Client: What chemical problem does this site pose?

Consultant: The target, a polymerase nucleotidyl transferase domain-containing protein from Mitsuaria sp. 7, offers a largely helical surface of small and hydrophobic side chains, interspersed with charges. A binder must cover the greasy parts while accommodating those charges. All structures and outcomes here are model predictions, untested by experiment.

Client: The target sequence is MAWKVFRHAYAQPGRRSALIAELERLIDVLAPVAVVESLLVGGSFLDGRVRAPKDIDCGVFYRAVAGDAAPSGGLAAALGEAVRVARPRGVDARLVPVDAGAEVLIRMSAFLTNLYLAERPAAAGAGRGLLLVSMTREG

The starting minibinder is NKKKEKAKKLMEKALKEAKKKGFNVDTLKILLTANYKSAKDDDESLEDFIKMLYFVFFGPDAEEFEKQ

Predicted structure:
């Protein structure tokens, strides 16, 4: 699903649109130091039976901005601060580097899949999935 | 704080494992440091971070083996 389509699907005023606005704020804060390539959305946000989810759970798949001005200590601080500040705003973001190695990407994706599916009441009868959102040029 | 010290030691082990496997250690050091900074003030977040480190770098059962 493209980012633009995802935002439109939850554009109705309410808790979900507020959470998407805070997620967009996180993406904007990250942009100078990390390009977000995709999001793995999970949790009660996707559950149609939940009227007002507390937060939005997402894996944030990123690539660090290549450049001269990114000392590793400064980048780690910027990433950690962005995630920490977003959490009380309702964004439970977990960063995944897309360029640390294929096994890393696979294992982190599997970890988040297990985590987000385990947070779901299984008794709902209707599957709550995971949603992969692309930050491609279409969005 | 024992959970913080466990997390720090496990991060060091994870980076050594990453080097052995030929992963991008510089990228992972940045990520793991960022994750620690975002988790260090909350025990639940620290436990989740520790679980992620075991799962990603050592296998899903490695934390259980260490307790033995």
């Amino acid at each position: 699903m493209a980012w633009k389509v995802f935002r439109h699907a939850y554009a109705q005023p309410g808790r979900r649109s507020a959470l998407i606005a805070e997620l967009e704020r996180l993406i904007d804060v990250l942009a100078p130091v990390a390009v977000v390539e995709s999001l793995l959305v999970g949790g009660s946000f996707l559950d149609g039976r939940v009227r007002a989810p507390k937060d939005i759970d997402c894996g944030v798949f990123y690539r660090a901005v290549a450049g001269d001005a990114a000392p590793s200590g400064g980048l780690a601080a910027a990433l950690g601060e962005a995630v920490r500040v977003a959490r009380p705003r309702g964004v439970d973001a977990r960063l995944v580097p897309v360029d640390a190695g294929a096994e890393v990407l696979i294992r982190m994706s599997a970890f988040l899949t297990n985590l987000y599916l385990a947070e779901r009441p299984a008794a709902a009868g209707a599957g709550r999935g995971l949603l992969l959102v692309s930050m491609t040029r279409e969005g | 704080n024992k959970k913080k010290e466990k997390a720090k030691k496990l991060m060091e082990k994870a980076l050594k494992e990453a080097k052995k496997k030929g992963f991008n250690v510089d990228t992972l050091k940045i990520l793991l440091t960022a994750n620690y900074k975002s988790a260090k003030d909350d025990d639940e977040s620290l436990e989740d971070f520790i679980k992620m480190l075991y799962f990603v770098f050592f296998g899903p059962d490695a934390e259980e083996f260490e307790k033995q």

What does A34S/F55L/V56F do to this binder?

Consultant: A34 touches target A76 and L79, F55 covers target R107, A110 and F111, and V56 meets target R107 and M108. The variant is predicted to destabilize the complex greatly. No reliable pose emerges, so I can only suspect the added polarity or reshaped hydrophobic surface.

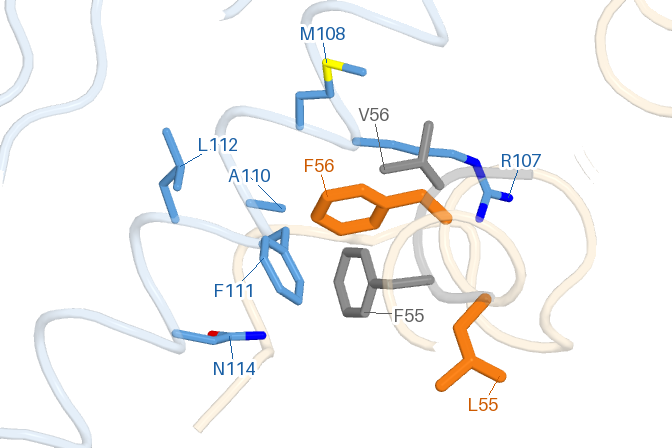
V56F and F55L are overlaid on the earlier pose near target R107, M108 and F111, with old side chains gray, new ones orange and target residues blue. Dashes in these pictures mark polar contacts in a single prediction; a bond that most other predictions lack is treated as absent in the text.

Client: What about T27I/V56Q?

Consultant: T27 rests on target P97 and A100, and V56 on target R107 and M108. This pair is computed to be highly unfavorable, with no dependable pose. Burying glutamine's amide against methionine may be costly, though T27I could contribute.

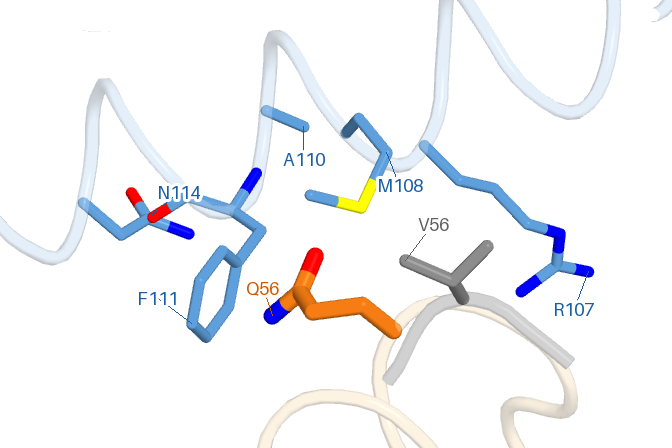
V56Q is shown near target R107 and M108.

Client: And S38K/S45N/V56I?

Consultant: S38 touches target G80, S45 grazes target R87, and V56 meets target R107 and M108. The variant ranks far lower. The binder relocates: K38 reaches target L117 and A118, N45 hydrogen-bonds to the backbone of target G129 and L130, and I56 meets target L105, I106 and S109. Perhaps lysine fits the original site poorly.

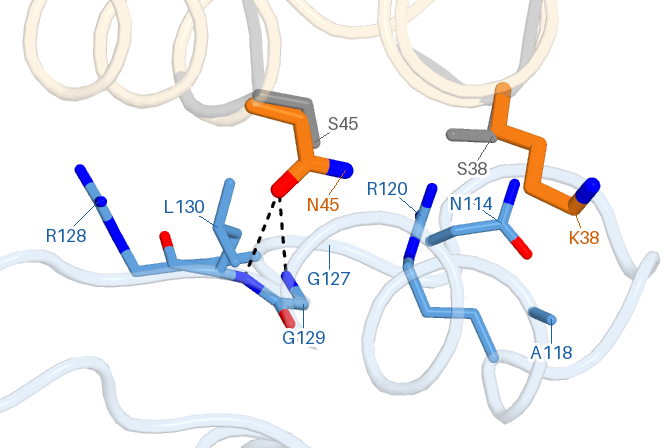
S38K and S45N appear in superimposed models near target A118, G129 and L130.

Client: How does L31I/A34S/M52L fare?

Consultant: L31 nestles among target Y62, L95, P97 and M108, A34 meets target A76 and L79, and M52 touches target F111. By the model, this variant is much less likely to bind, and its placement is uncertain. Altered branching or serine's polarity might spoil the hydrophobic fit.

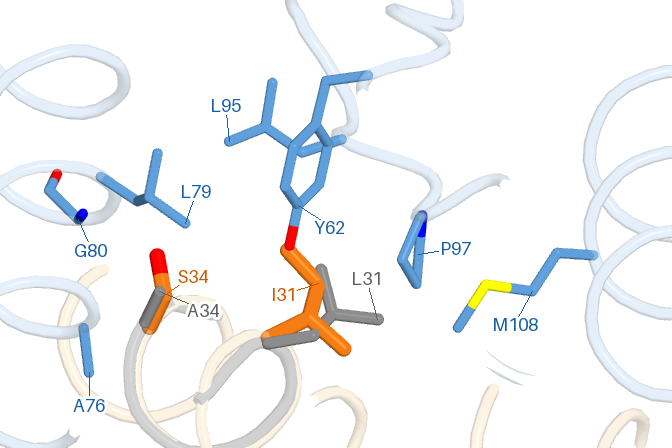
L31I and A34S are shown near target Y62, A76, L79 and P97.

Client: What happens with N24F/F55V?

Consultant: N24 makes a backbone-to-backbone hydrogen bond with target A100, and F55 covers target R107, A110 and F111. The pair is predicted to be strongly deleterious, leaving no trustworthy pose. Asparagine can support turns that phenylalanine disfavors, and valine covers less surface, so either may matter.

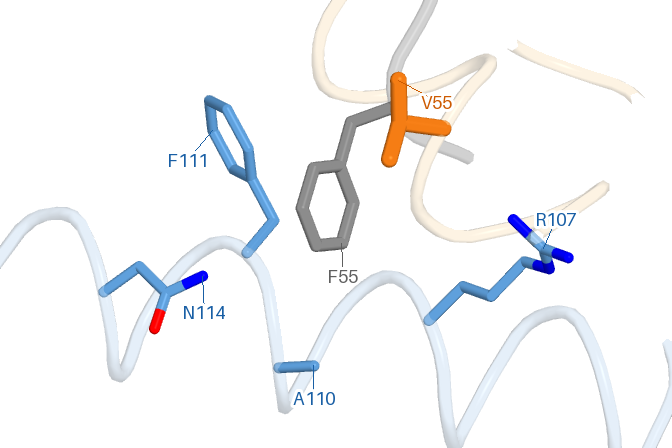
F55V is overlaid on the earlier pose near target R107, A110 and F111.

Client: And F23Y/K37I?

Consultant: F23 lies against target E103 and V104, while K37 only brushes target A76 and A77. These edits are predicted to stabilize the complex, and this becomes the running best. Y23 keeps the ring contacts and hydrogen-bonds to target E103, while I37 settles on target A77 and G80. Both plausibly help, pairing a hydroxyl with a carboxylate and covering a flat patch. Binder K21's salt bridge to target E103 and binder F55's backbone bond to target R107 disappear.

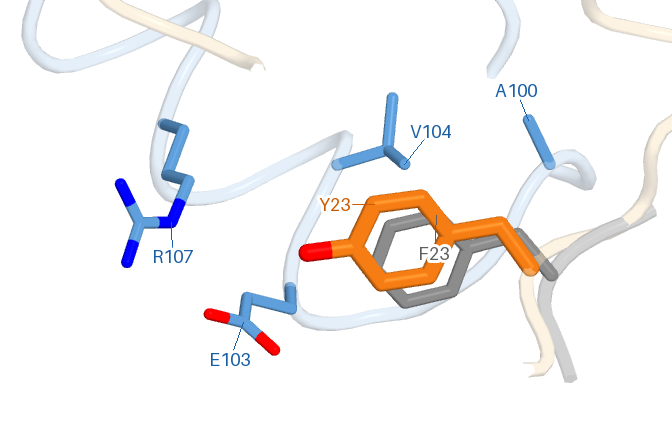
F23Y is shown near target E103 and V104.

Client: What does L28K/L31K/F55Y do to that design?

Consultant: L28 touches target A100 and V104, L31 fills the patch around target P97 and M108, and F55 meets target A110 and F111. The result is computed to be very unfavorable, without a credible pose. Burying lysine charges is the likeliest cause, leaving tyrosine's effect unknown.

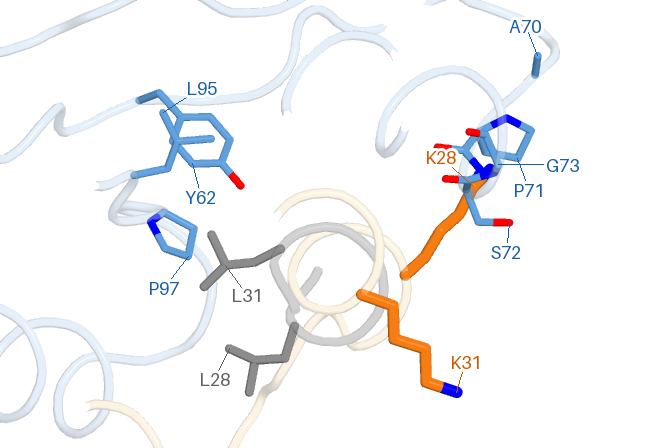
L31K and L28K are overlaid on the earlier pose near target Y62, L95 and P97.

Client: What about L10A/S38A?

Consultant: L10 has no lasting target contact. S38 now touches target G80, V83 and R84, with a backbone hydrogen bond to target R87. The variant ranks far below the running best. A38 retains only target G80 and V83, and binder K51 leaves target F111. Trimming L10 might also weaken the binder's own fold.

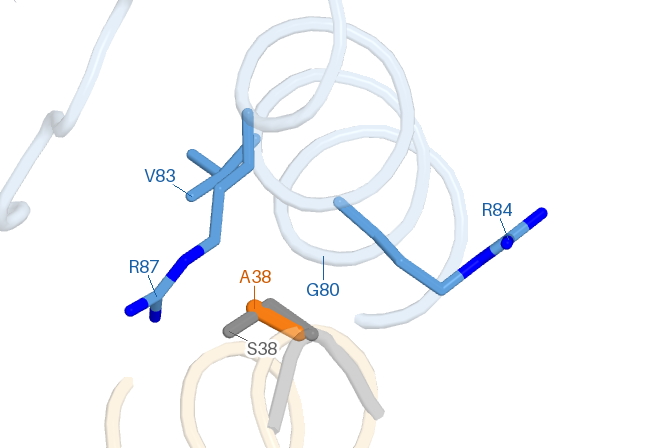
S38A is shown near target G80, V83, R84 and R87.

Client: And T27Y/F55V?

Consultant: T27 sits on target P97 and A100, and F55 on target A110 and F111. This pair is predicted to be deleterious. Y27 reaches target A64 and hydrogen-bonds to target D99, but leaves target P97. V55 gains a backbone bond to target R107 but loses target A110, and binder N24's backbone bond disappears. The new bonds apparently cannot repay those losses.

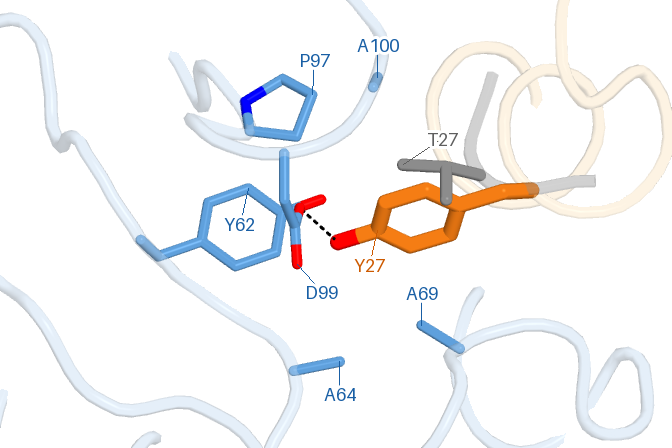
T27Y is shown near target A64, P97, D99 and A100.

Client: How about I37W/S38F?

Consultant: I37 covers target A77 and G80, and S38 lies along target G80, V83, R84 and R87. The edits are predicted to destabilize the complex severely. W37 merely skims the surface, while F38 meets target V83 and R87 without the backbone bond. The rings may be too bulky for closely apposed helices.

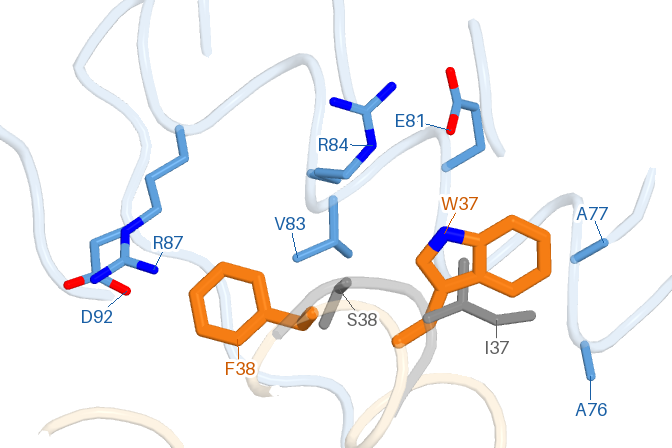
S38F and I37W are shown near target A77, V83, R84 and R87.

Client: What does Y23M/V56F give?

Consultant: Y23 hydrogen-bonds to target E103 and touches target V104, and V56 meets target R107 and M108. The model makes this variant far less likely to bind. M23 keeps only a packing contact with target E103. F56 additionally reaches target V104, while binder N24 and L28 leave target A100. Losing the tyrosine or wedging in phenylalanine could unseat this region.

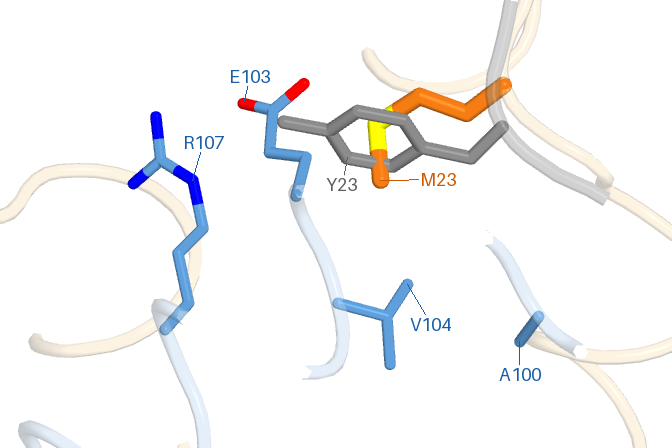
Y23M is shown near target E103 and V104.

Client: And N24L/M52Y?

Consultant: N24 bonds through its backbone to target A100, and M52 touches target F111. The pair is computed to be strongly unfavorable. L24 and Y52 keep those neighbors, but the hydrogen bond goes, as does binder K51's contact with target F111. Leucine may reshape the loop, or tyrosine may crowd its surroundings.

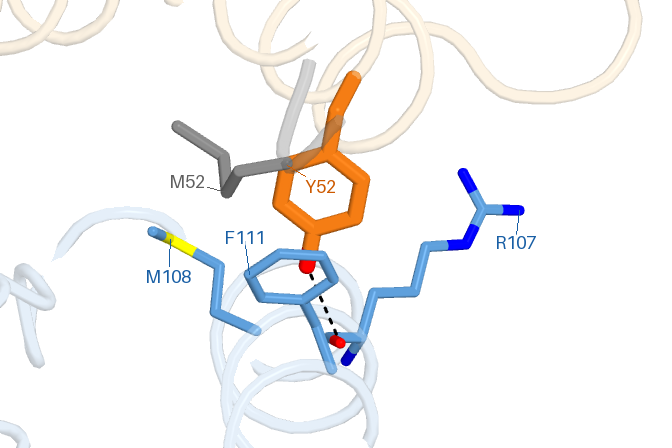
M52Y is shown near target R107, M108 and F111.

Client: What about L28V/I30V/L31M?

Consultant: L28 touches target A100 and V104, I30 meets target S72, L75 and A76, and L31 contacts target Y62, L95, P97 and M108. The combination is predicted to be beneficial and becomes the running best. V28 scarcely reaches the target, V30 keeps its partners, and M31 retains target P97 and M108. Binder N35 gains a hydrogen bond to the backbone of target L95, and binder T27 reaches target D99. Smaller or more flexible hydrophobes may let the helix settle better, though no single edit can be credited.

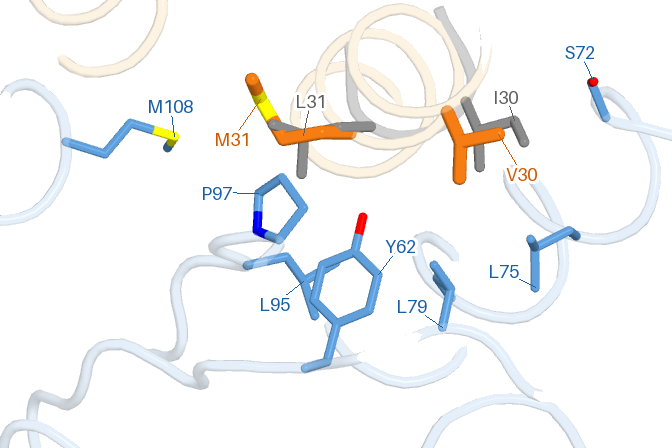
I30V and L31M are shown near target S72, L75, P97 and M108.

Client: And S38A/S45D/K51T on that design?

Consultant: S38 lies along target G80, V83, R84 and R87, S45 grazes target R87, and K51 touches target F111. The variant is predicted to be neutral, so the running best stays. D45 forms a salt bridge with target R87, A38 keeps target V83 and its backbone bond, and T51 still meets target F111. Exposure to water may blunt the salt bridge's value.

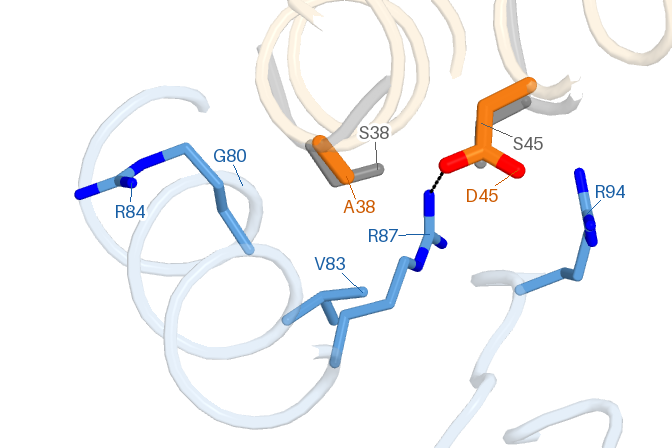
S38A and S45D are shown near target V83 and R87.

Client: What about S38A/A62I?

Consultant: S38 has those same partners, and binder A62 has no persistent target contact. This ranks about level with the running best and is not carried forward. I62 makes no steady contact either, while A38 again keeps target V83 and the backbone bond. The hydroxyl seems dispensable here, suggesting that L10A/S38A suffered from L10A or from its different background.

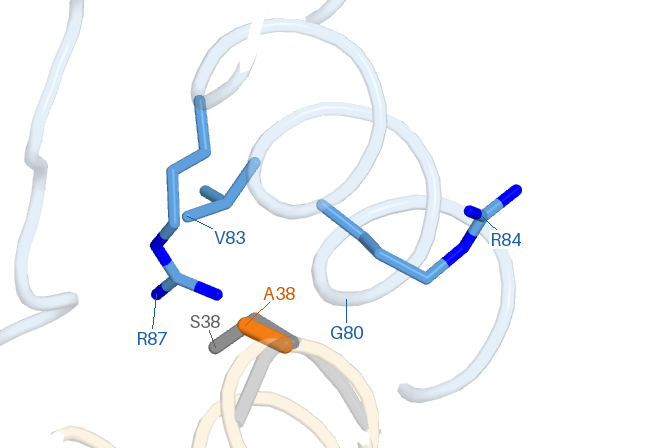
S38A is shown near target G80, V83, R84 and R87.

Client: And I37R/D48E?

Consultant: I37 touches target A77, G80 and E81, and D48 forms a salt bridge with target R94. The computed effect is negligible, leaving the running best in place. R37 keeps the packing on target A77 and G80 and pairs with target E81. E48 keeps the salt bridge and reaches target F111 and L115. The cost of stripping water from charges may offset these gains.

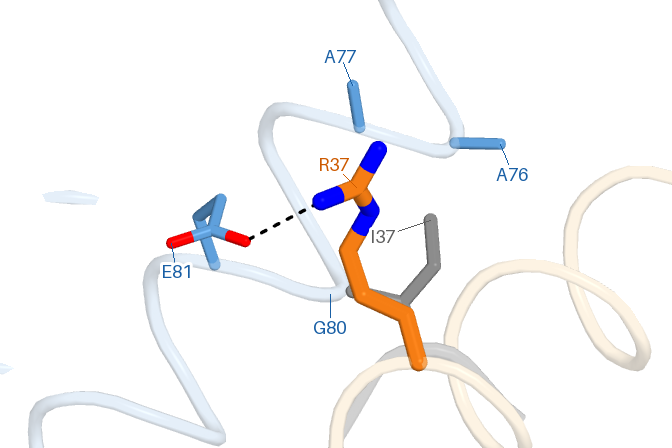
I37R is shown near target A77, G80 and E81.

Client: Which design is best overall?

Consultant: The one carrying F23Y/L28V/I30V/L31M/K37I, which ranks far above the start and has a confidently predicted interface. Its sequence is NKKKEKAKKLMEKALKEAKKKGYNVDTVKVMLTANYISAKDDDESLEDFIKMLYFVFFGPDAEEFEKQ

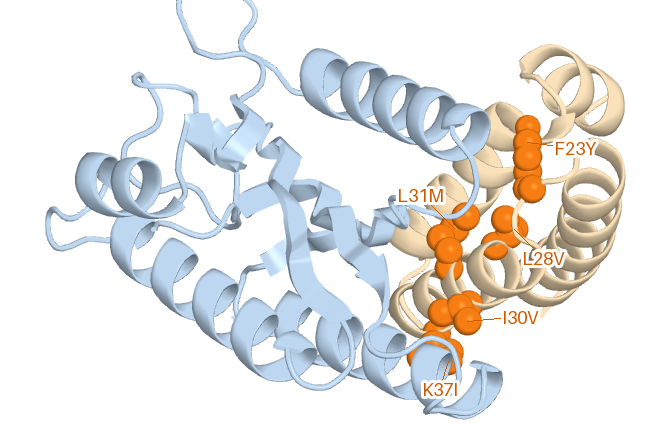
The final complex shows the target in pale blue and the binder in pale orange, with side chains changed from the start as orange spheres.

Client: What does this target want from a binder?

Consultant: The predictions favor modest hydrophobes along the binder's second helix: V30 and A34 around target A76, and flexible M31 against target P97 and M108. They favor a small residue at binder position 38, and isoleucine at 37, where arginine also appears tolerated. On the binder's third helix, M52, F55 and V56 cover the patch around target M108 and F111.

Polar anchors complete the modelled interface: binder Y23 to target E103, binder N24's backbone to target A100, binder N35 to the backbone of target L95, and an acid at binder position 48 to target R94.

The predictions argue against lysines at binder positions 28 and 31, bulky rings at 37 and 38, and replacing N24, F55 or V56, while extra salt bridges bring no evident gain. Because the edits come in groups, these preferences remain inferences.